Q: The target is LD-carboxypeptidase from Clostridium: MELLKHGDSVGIVACSNGLDKKSNIIMKELEETLSILGFQTIFSNNLYRTKSIFNGSNKEKAEILMDFFNNPDIKAIFDVSGGDLANGILDYLDFEIIKKNPKLFFGYSDLTVILNAIYAKTGMKTCLYQIRNIVDENKDIQINNFKNTFINMKTNKEYNEITTVENKNLS

The starting nanobody, numbered sequentially along its chain, is: EVQLQASGGGLVQAGGSLRLSCAASRSSEEIEIMGWYRQAPGKQRELVASISEDGTAAYPDSVKGRFAISRDNAENTVYLQMNSLKPEDTAVYYCNTYTSKVKIFWGQGTQVTVSS

The predicted pose of the binder on its target:
């Protein structure tokens, strides 16, 4: 899988619990930070909870994820959610779509069930990583680590390997 | 520290053109990415254009085809050519830089006003 390049579009999804609506401030900061790094951001239309912890049905969340995989302009997909709901979408995923449209896919914590299912069924490597780290309290360190690992810039000539799926003990 | 000086804003009629420029002060850090952002009153700051050191540019759909970003690496200066301006383009336009040492610097902004 290729590293990210300047001008690439990236997708943001929430496959587990819906985000609290106050997280919109964090999502705007994330979009700006990604734009400064050279990327355009496409948010799913169902990031935020509408009822309790839910941000739509399992089928709706799976369909949005499949649409992002099918979109050739989206070069990477970042899940920004957490919680307990991610396993519910597994039966609605079309792994042939994912297999035919390989791209960088990132998730953390509860997303491990989806990351492992994708790898097991398609052979596509996935990344155990929470992109919100680049707008958290240690953001300068996190931005540098993300840049050096996944972005194809002049300074990234030495870091062209894609990370494999990691277990949930990654910090 | 990189200091940024933006200029070229002003008042223009719809359909008109403006060219913004932004010069960055000398720095020991290499300037990897330069960009233009805009902020209208009561709105969040949004990307208008960005350009990497090798000249690769990126634009949101709202300005694609109307705006062109360029940079002069020898002068550490970024430009924004704005054509076919619309009243919706009215905003304060900010330039920024992103350096090899993961530092982000912002300019003071320049007002662009597009009358109908």

A: Every structure and binding outcome here is a computed prediction, with nothing measured experimentally.

Q: The binder's T56, in CDR2, rests against target H6 and hydrogen-bonds to it through the backbone. How does T56G affect the favourability of binding?

A: It is predicted to go down. Glycine keeps the hydrogen bond but has no side chain to lay against the histidine, a likely reason for the loss. The start remains the working design.

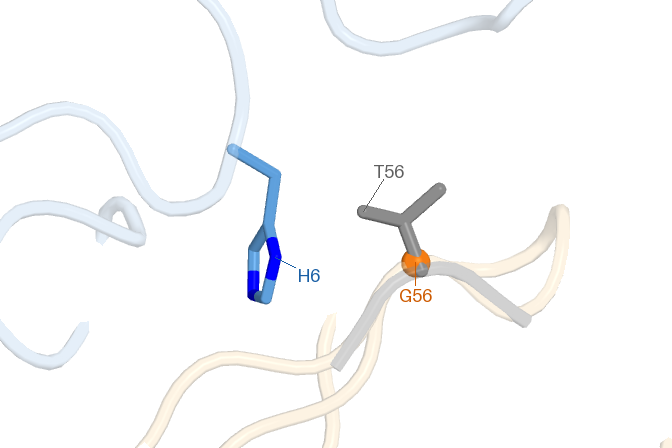
T56G beside target H6, with the old side chain gray, the new one orange and target residues blue. Only one of the repeated predictions is pictured each time, with dashes for its possible hydrogen bonds; the text counts only contacts that most of the models share.

Q: In the binder, E53 in CDR2 has no steady contact, while I104 in CDR3 meets target I36. Does E53D with I104F outperform the working design?

A: No, it is predicted to underperform badly, with no reliable bound arrangement. A phenyl ring may be too bulky beside I36, though neither mutation is tested alone.

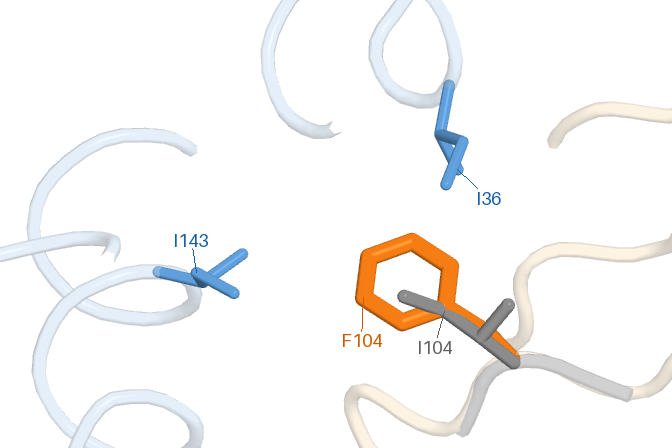
I104F with target I36 and I143.

Q: The binder's I33, in CDR1, lies against target H6 and L37, and its S52, in CDR2, against H6. Is I33H with S52K a downgrade?

A: Yes, a large predicted downgrade, and the model cannot place the binder confidently. A polar ring may suit leucine poorly, or a long lysine may crowd H6.

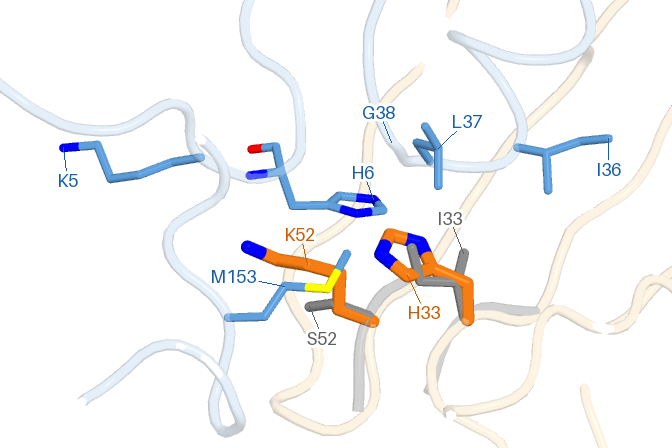
I33H and S52K, laid onto the earlier pose, near target H6, L37 and M153.

Q: Binder T56 touches target H6, and binder I104 touches target I36. Does T56L with I104S damage the interface?

A: Yes, predicted binding suffers. Leucine keeps both interactions with H6, whereas serine only grazes I36. Lost hydrophobic contact at 104 is the likelier cause, though unproven.

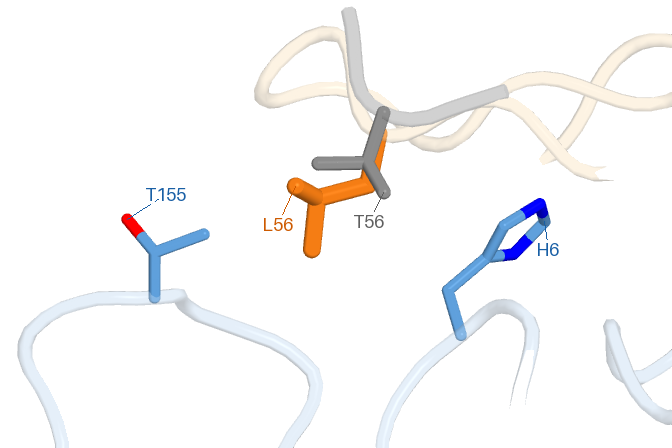
T56L with target H6 and T155.

Q: The binder's E32, in CDR1, forms a salt bridge with target K147, and its Y98, in CDR3, covers I36, L37 and K147. What do E32I and Y98I do to binding?

A: Predicted favourability drops sharply, and no dependable pose emerges. Isoleucine cannot pair with lysine's charge, and its branching may fit poorly at 98. Either could matter.

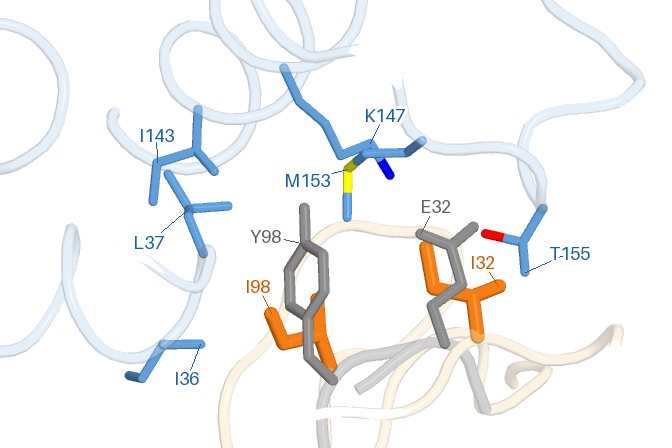
Y98I and E32I near target I36, L37 and K147.

Q: Binder T99, in CDR3, makes no steady contact with the target. Does T99S outperform the working design?

A: Yes, it is predicted to, and becomes the working design. Serine makes no steady contact either, so contacts do not explain the gain.

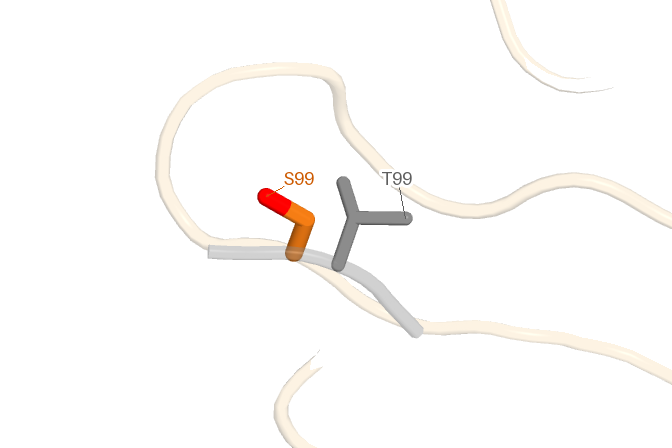
T99S, with no target residue close enough to draw.

Q: Binder I33 sits against target H6 and L37, and binder S100, in CDR3, brushes N144 and K147. Should I33F with S100D count as a downgrade?

A: Yes, a large one in the predictions, leaving the bound position uncertain. The ring may overfill the space at 33, but the new charge could also contribute.

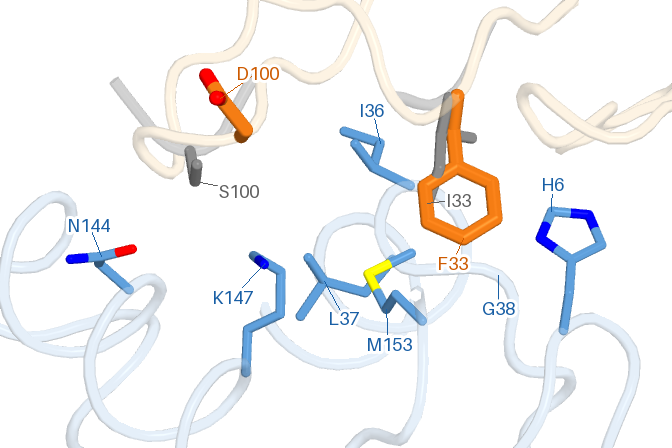
I33F and S100D, laid onto the earlier pose, near target H6, L37, N144 and K147.

Q: Binder S52 touches target H6, while V102 in CDR3 has no steady contact in the working design. Does S52N with V102G harm the interface?

A: No, binding is predicted to benefit, and both are carried forward. Asparagine still meets H6, and glycine lightly touches target D140 and N144. A more flexible loop might settle better, but neither mutation can take sole credit.

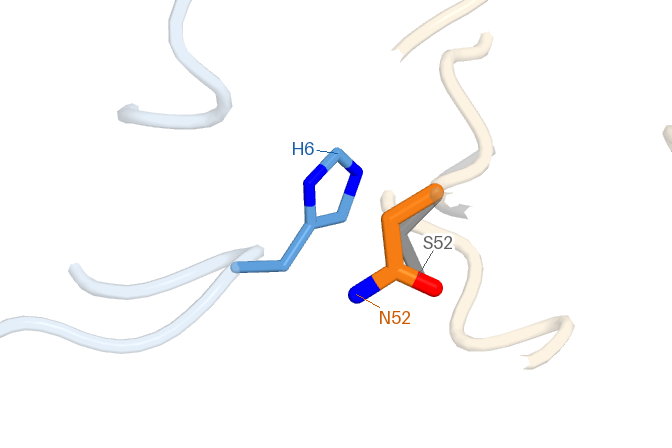
S52N beside target H6.

Q: In the binder's CDR2, S50 hydrogen-bonds to target H6, and the backbone of Y59 to target Q40. How do S50N and Y59I affect binding?

A: Its predicted favourability goes down. Asparagine keeps the H6 bond and adds one to the backbone of target S35, but I59 loses steady contact. The lost Q40 bond may outweigh the addition.

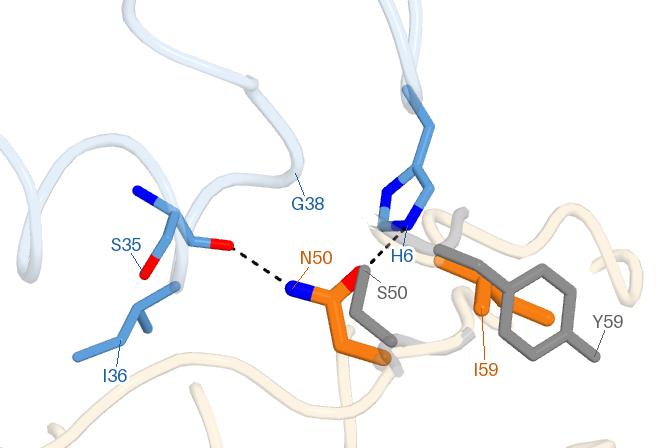
S50N and Y59I near target H6, S35 and I36.

Q: Binder A58, in CDR2, just reaches target H6 and G7. Does A58L beat the working design?

A: No, it is predicted to underperform. Leucine presses against target G7 and Q40, and binder S100 gains a backbone hydrogen bond to K147. These added contacts do not explain the decline, though this polar spot may suit leucine poorly.

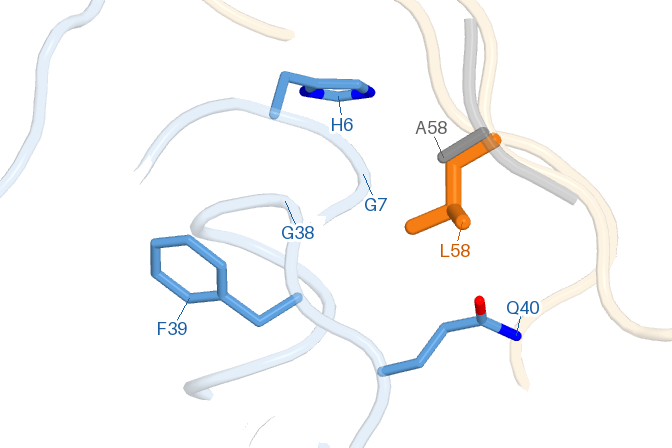
A58L with target H6, G7 and Q40.

Q: Binder Y59 has its backbone bond to target Q40, and binder I104 leans on I36. Is Y59R with I104T a downgrade?

A: Yes, a predicted downgrade. Arginine only skims Q40. Threonine still contacts I36, but the binder's framework Y37 no longer rests against it. Losing the bond or loosening this hydrophobic cluster could be responsible.

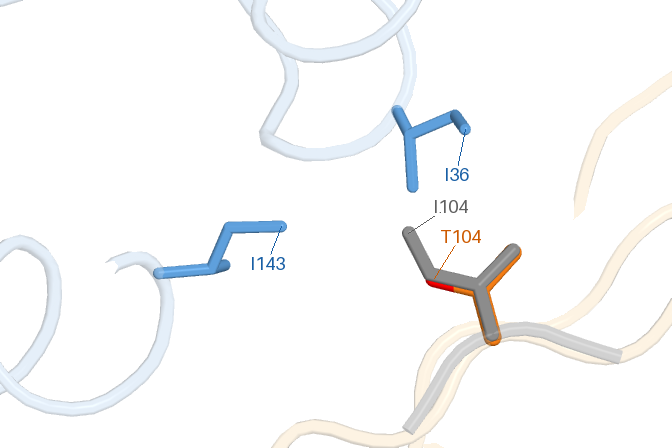
I104T with target I36 and I143.

Q: Binder A57, in CDR2, grazes target H6, and binder Y98 now spans I36, L37, I143 and K147. Does A57T with Y98L damage the interface?

A: No, predicted binding benefits, and both join the working design. Threonine still only grazes H6, while leucine keeps I36 and L37. Binder I33 gains contact with target M153, and S100 a backbone hydrogen bond to K147. The smaller side chain at 98 may let its neighbours approach, although A57T could contribute.

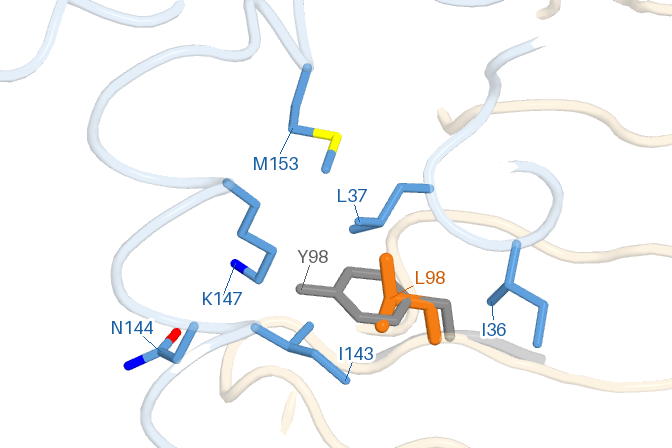
Y98L near target I36, L37, I143 and K147.

Q: Binder D54, in CDR2, lightly touches target M153, K154 and T155. How does D54Q affect binding?

A: It is essentially unaffected in the predictions, so the working design stays. Glutamine has no steady contact, suggesting those light touches matter little. Elsewhere, binder K103 gains contact with target D140, and binder W106 loses I36.

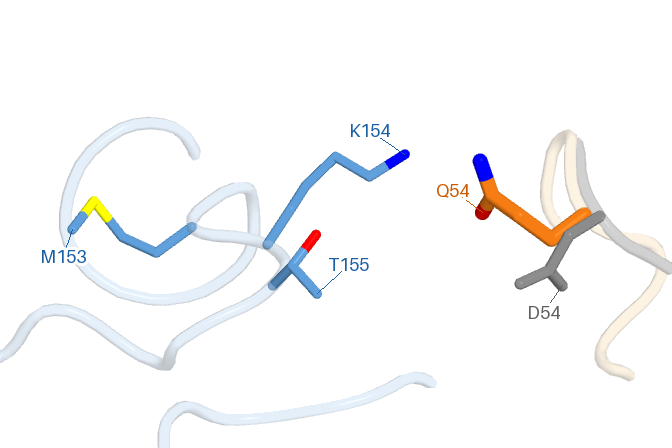
D54Q with target M153, K154 and T155.

Q: Binder I33 now nestles among target H6, L37 and M153. Does I33Y outperform the working design?

A: No, it is predicted to do far worse. Tyrosine keeps all three partners and hydrogen-bonds to the L37 backbone. Binder A58 and K103 gain contact with target H6 and D140 respectively, but binder N52 loses H6. The ring probably disturbs a snug fit, consistent with the histidine and phenylalanine designs.

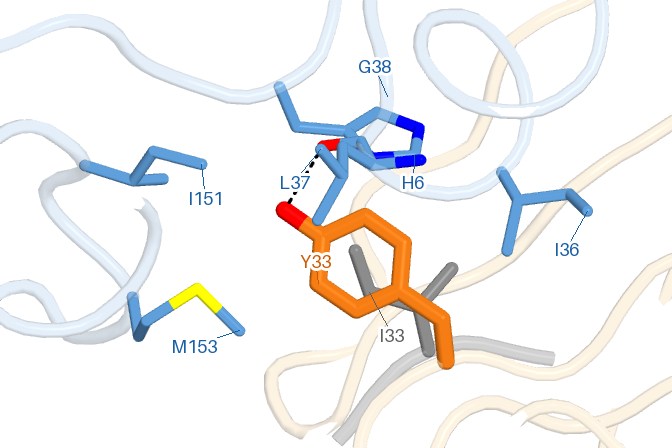
I33Y near target H6, L37 and M153.

Q: Binder E32 and S100 both hold target K147, through a salt bridge and a backbone hydrogen bond. Is E32D with S100D a downgrade?

A: No, it is a predicted lateral move and is not kept. Both bonds survive, and D32 also touches target M153. A shorter acid apparently suffices. Tolerance of D100 here also points toward I33F in the earlier pairing, though the background differs.

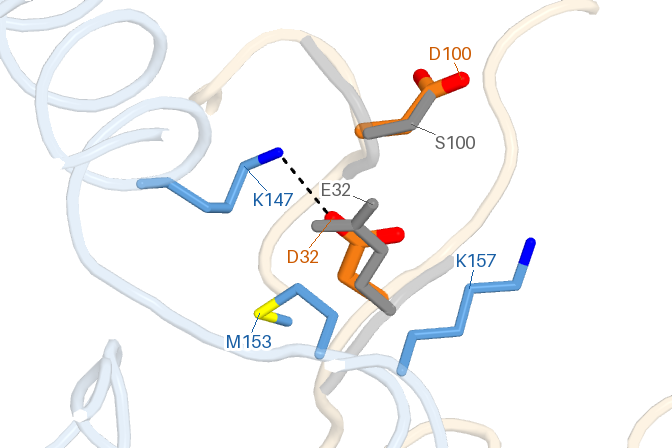
E32D and S100D with target K147, M153 and K157.

Q: Binder I33 contacts target H6, L37 and M153, and binder A58 brushes H6 and G7. Does combining I33Y and A58L damage the interface?

A: Yes, predicted binding suffers greatly. Tyrosine meets H6, I36, L37 and G38 but loses M153, while leucine meets G38 and Q40. Each mutation was unfavourable alone, and leucine does not appear to relieve the ring's poor fit.

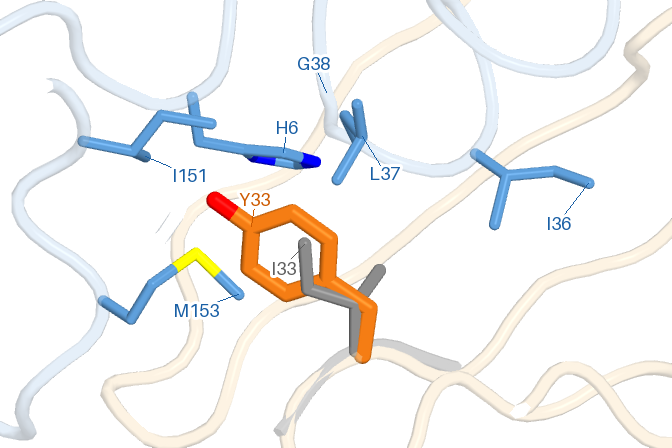
I33Y near target H6, I36, L37 and G38.

Q: Binder I51, in CDR2, has only a faint contact with target H6. What does I51M do to binding?

A: Predicted favourability hardly changes, and the mutation is not adopted. Methionine's contact is just as faint, although binder Y37 gains a hydrogen bond to the backbone of target S35. Either hydrophobic side chain seems adequate.

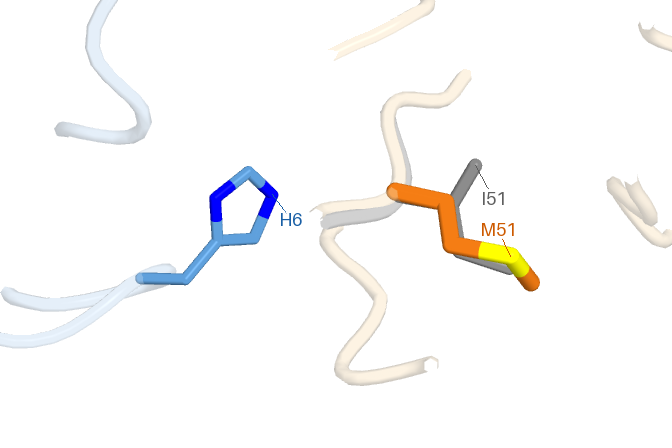
I51M beside target H6.

Q: Binder E30, in CDR1, has no steady contact, and K101, in CDR3, skims target D140, N144 and K147. Does E30D with K101N outperform the working design?

A: No, they are predicted to perform alike, so the working design stands. Aspartate brushes target K154, and asparagine brushes D140 and N144. Such marginal contacts probably contribute little.

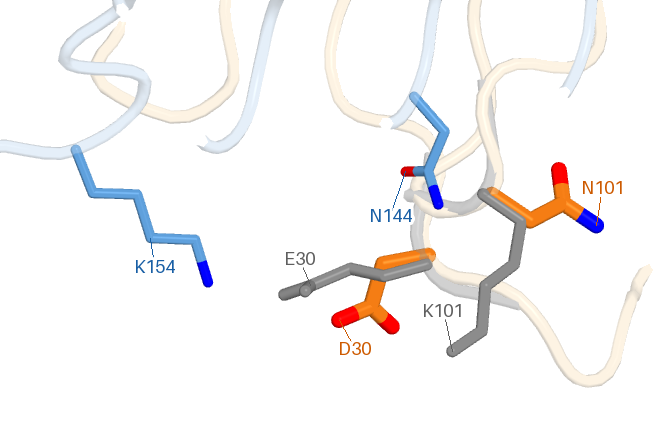
K101N and E30D with target N144 and K154.

Q: Which design is best overall?

A: The one carrying S52N, A57T, Y98L, T99S and V102G. It has a confidently modelled interface and is predicted to bind far better than the start. Its sequence is: EVQLQASGGGLVQAGGSLRLSCAASRSSEEIEIMGWYRQAPGKQRELVASINEDGTTAYPDSVKGRFAISRDNAENTVYLQMNSLKPEDTAVYYCNTLSSKGKIFWGQGTQVTVSS

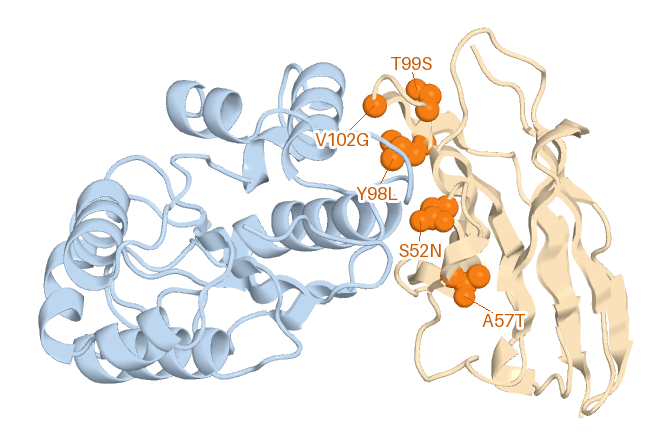
The final complex, with the target pale blue, the binder pale orange and side chains that differ from the start as orange spheres.

Q: What does this target want from a binder?

A: The predictions favor ring-free hydrophobic side chains around target I36, L37 and M153: isoleucine at binder positions 33 and 104, and leucine at 98. Target K147 is held by an acid at binder 32 and the backbone of 100. Target H6 is surrounded by the binder's modest, polar S50, N52 and T56.

The binder's framework also carries the interface, although no mutation tests it. Y37 hydrogen-bonds to target S35 and I36, R45 pairs with target E32, W106 lies against target E32 and I36, and Q44 meets target K28.

The predictions argue against aromatic rings at binder 33, glycine at 56 and leucine at 58. Less certainly, since the mutations come in pairs, they disfavor replacing Y59, removing the charge at 32, or making 104 polar or aromatic. Above all, they favor a snug fit over extra contacts, since several designs add interactions yet are expected to bind worse.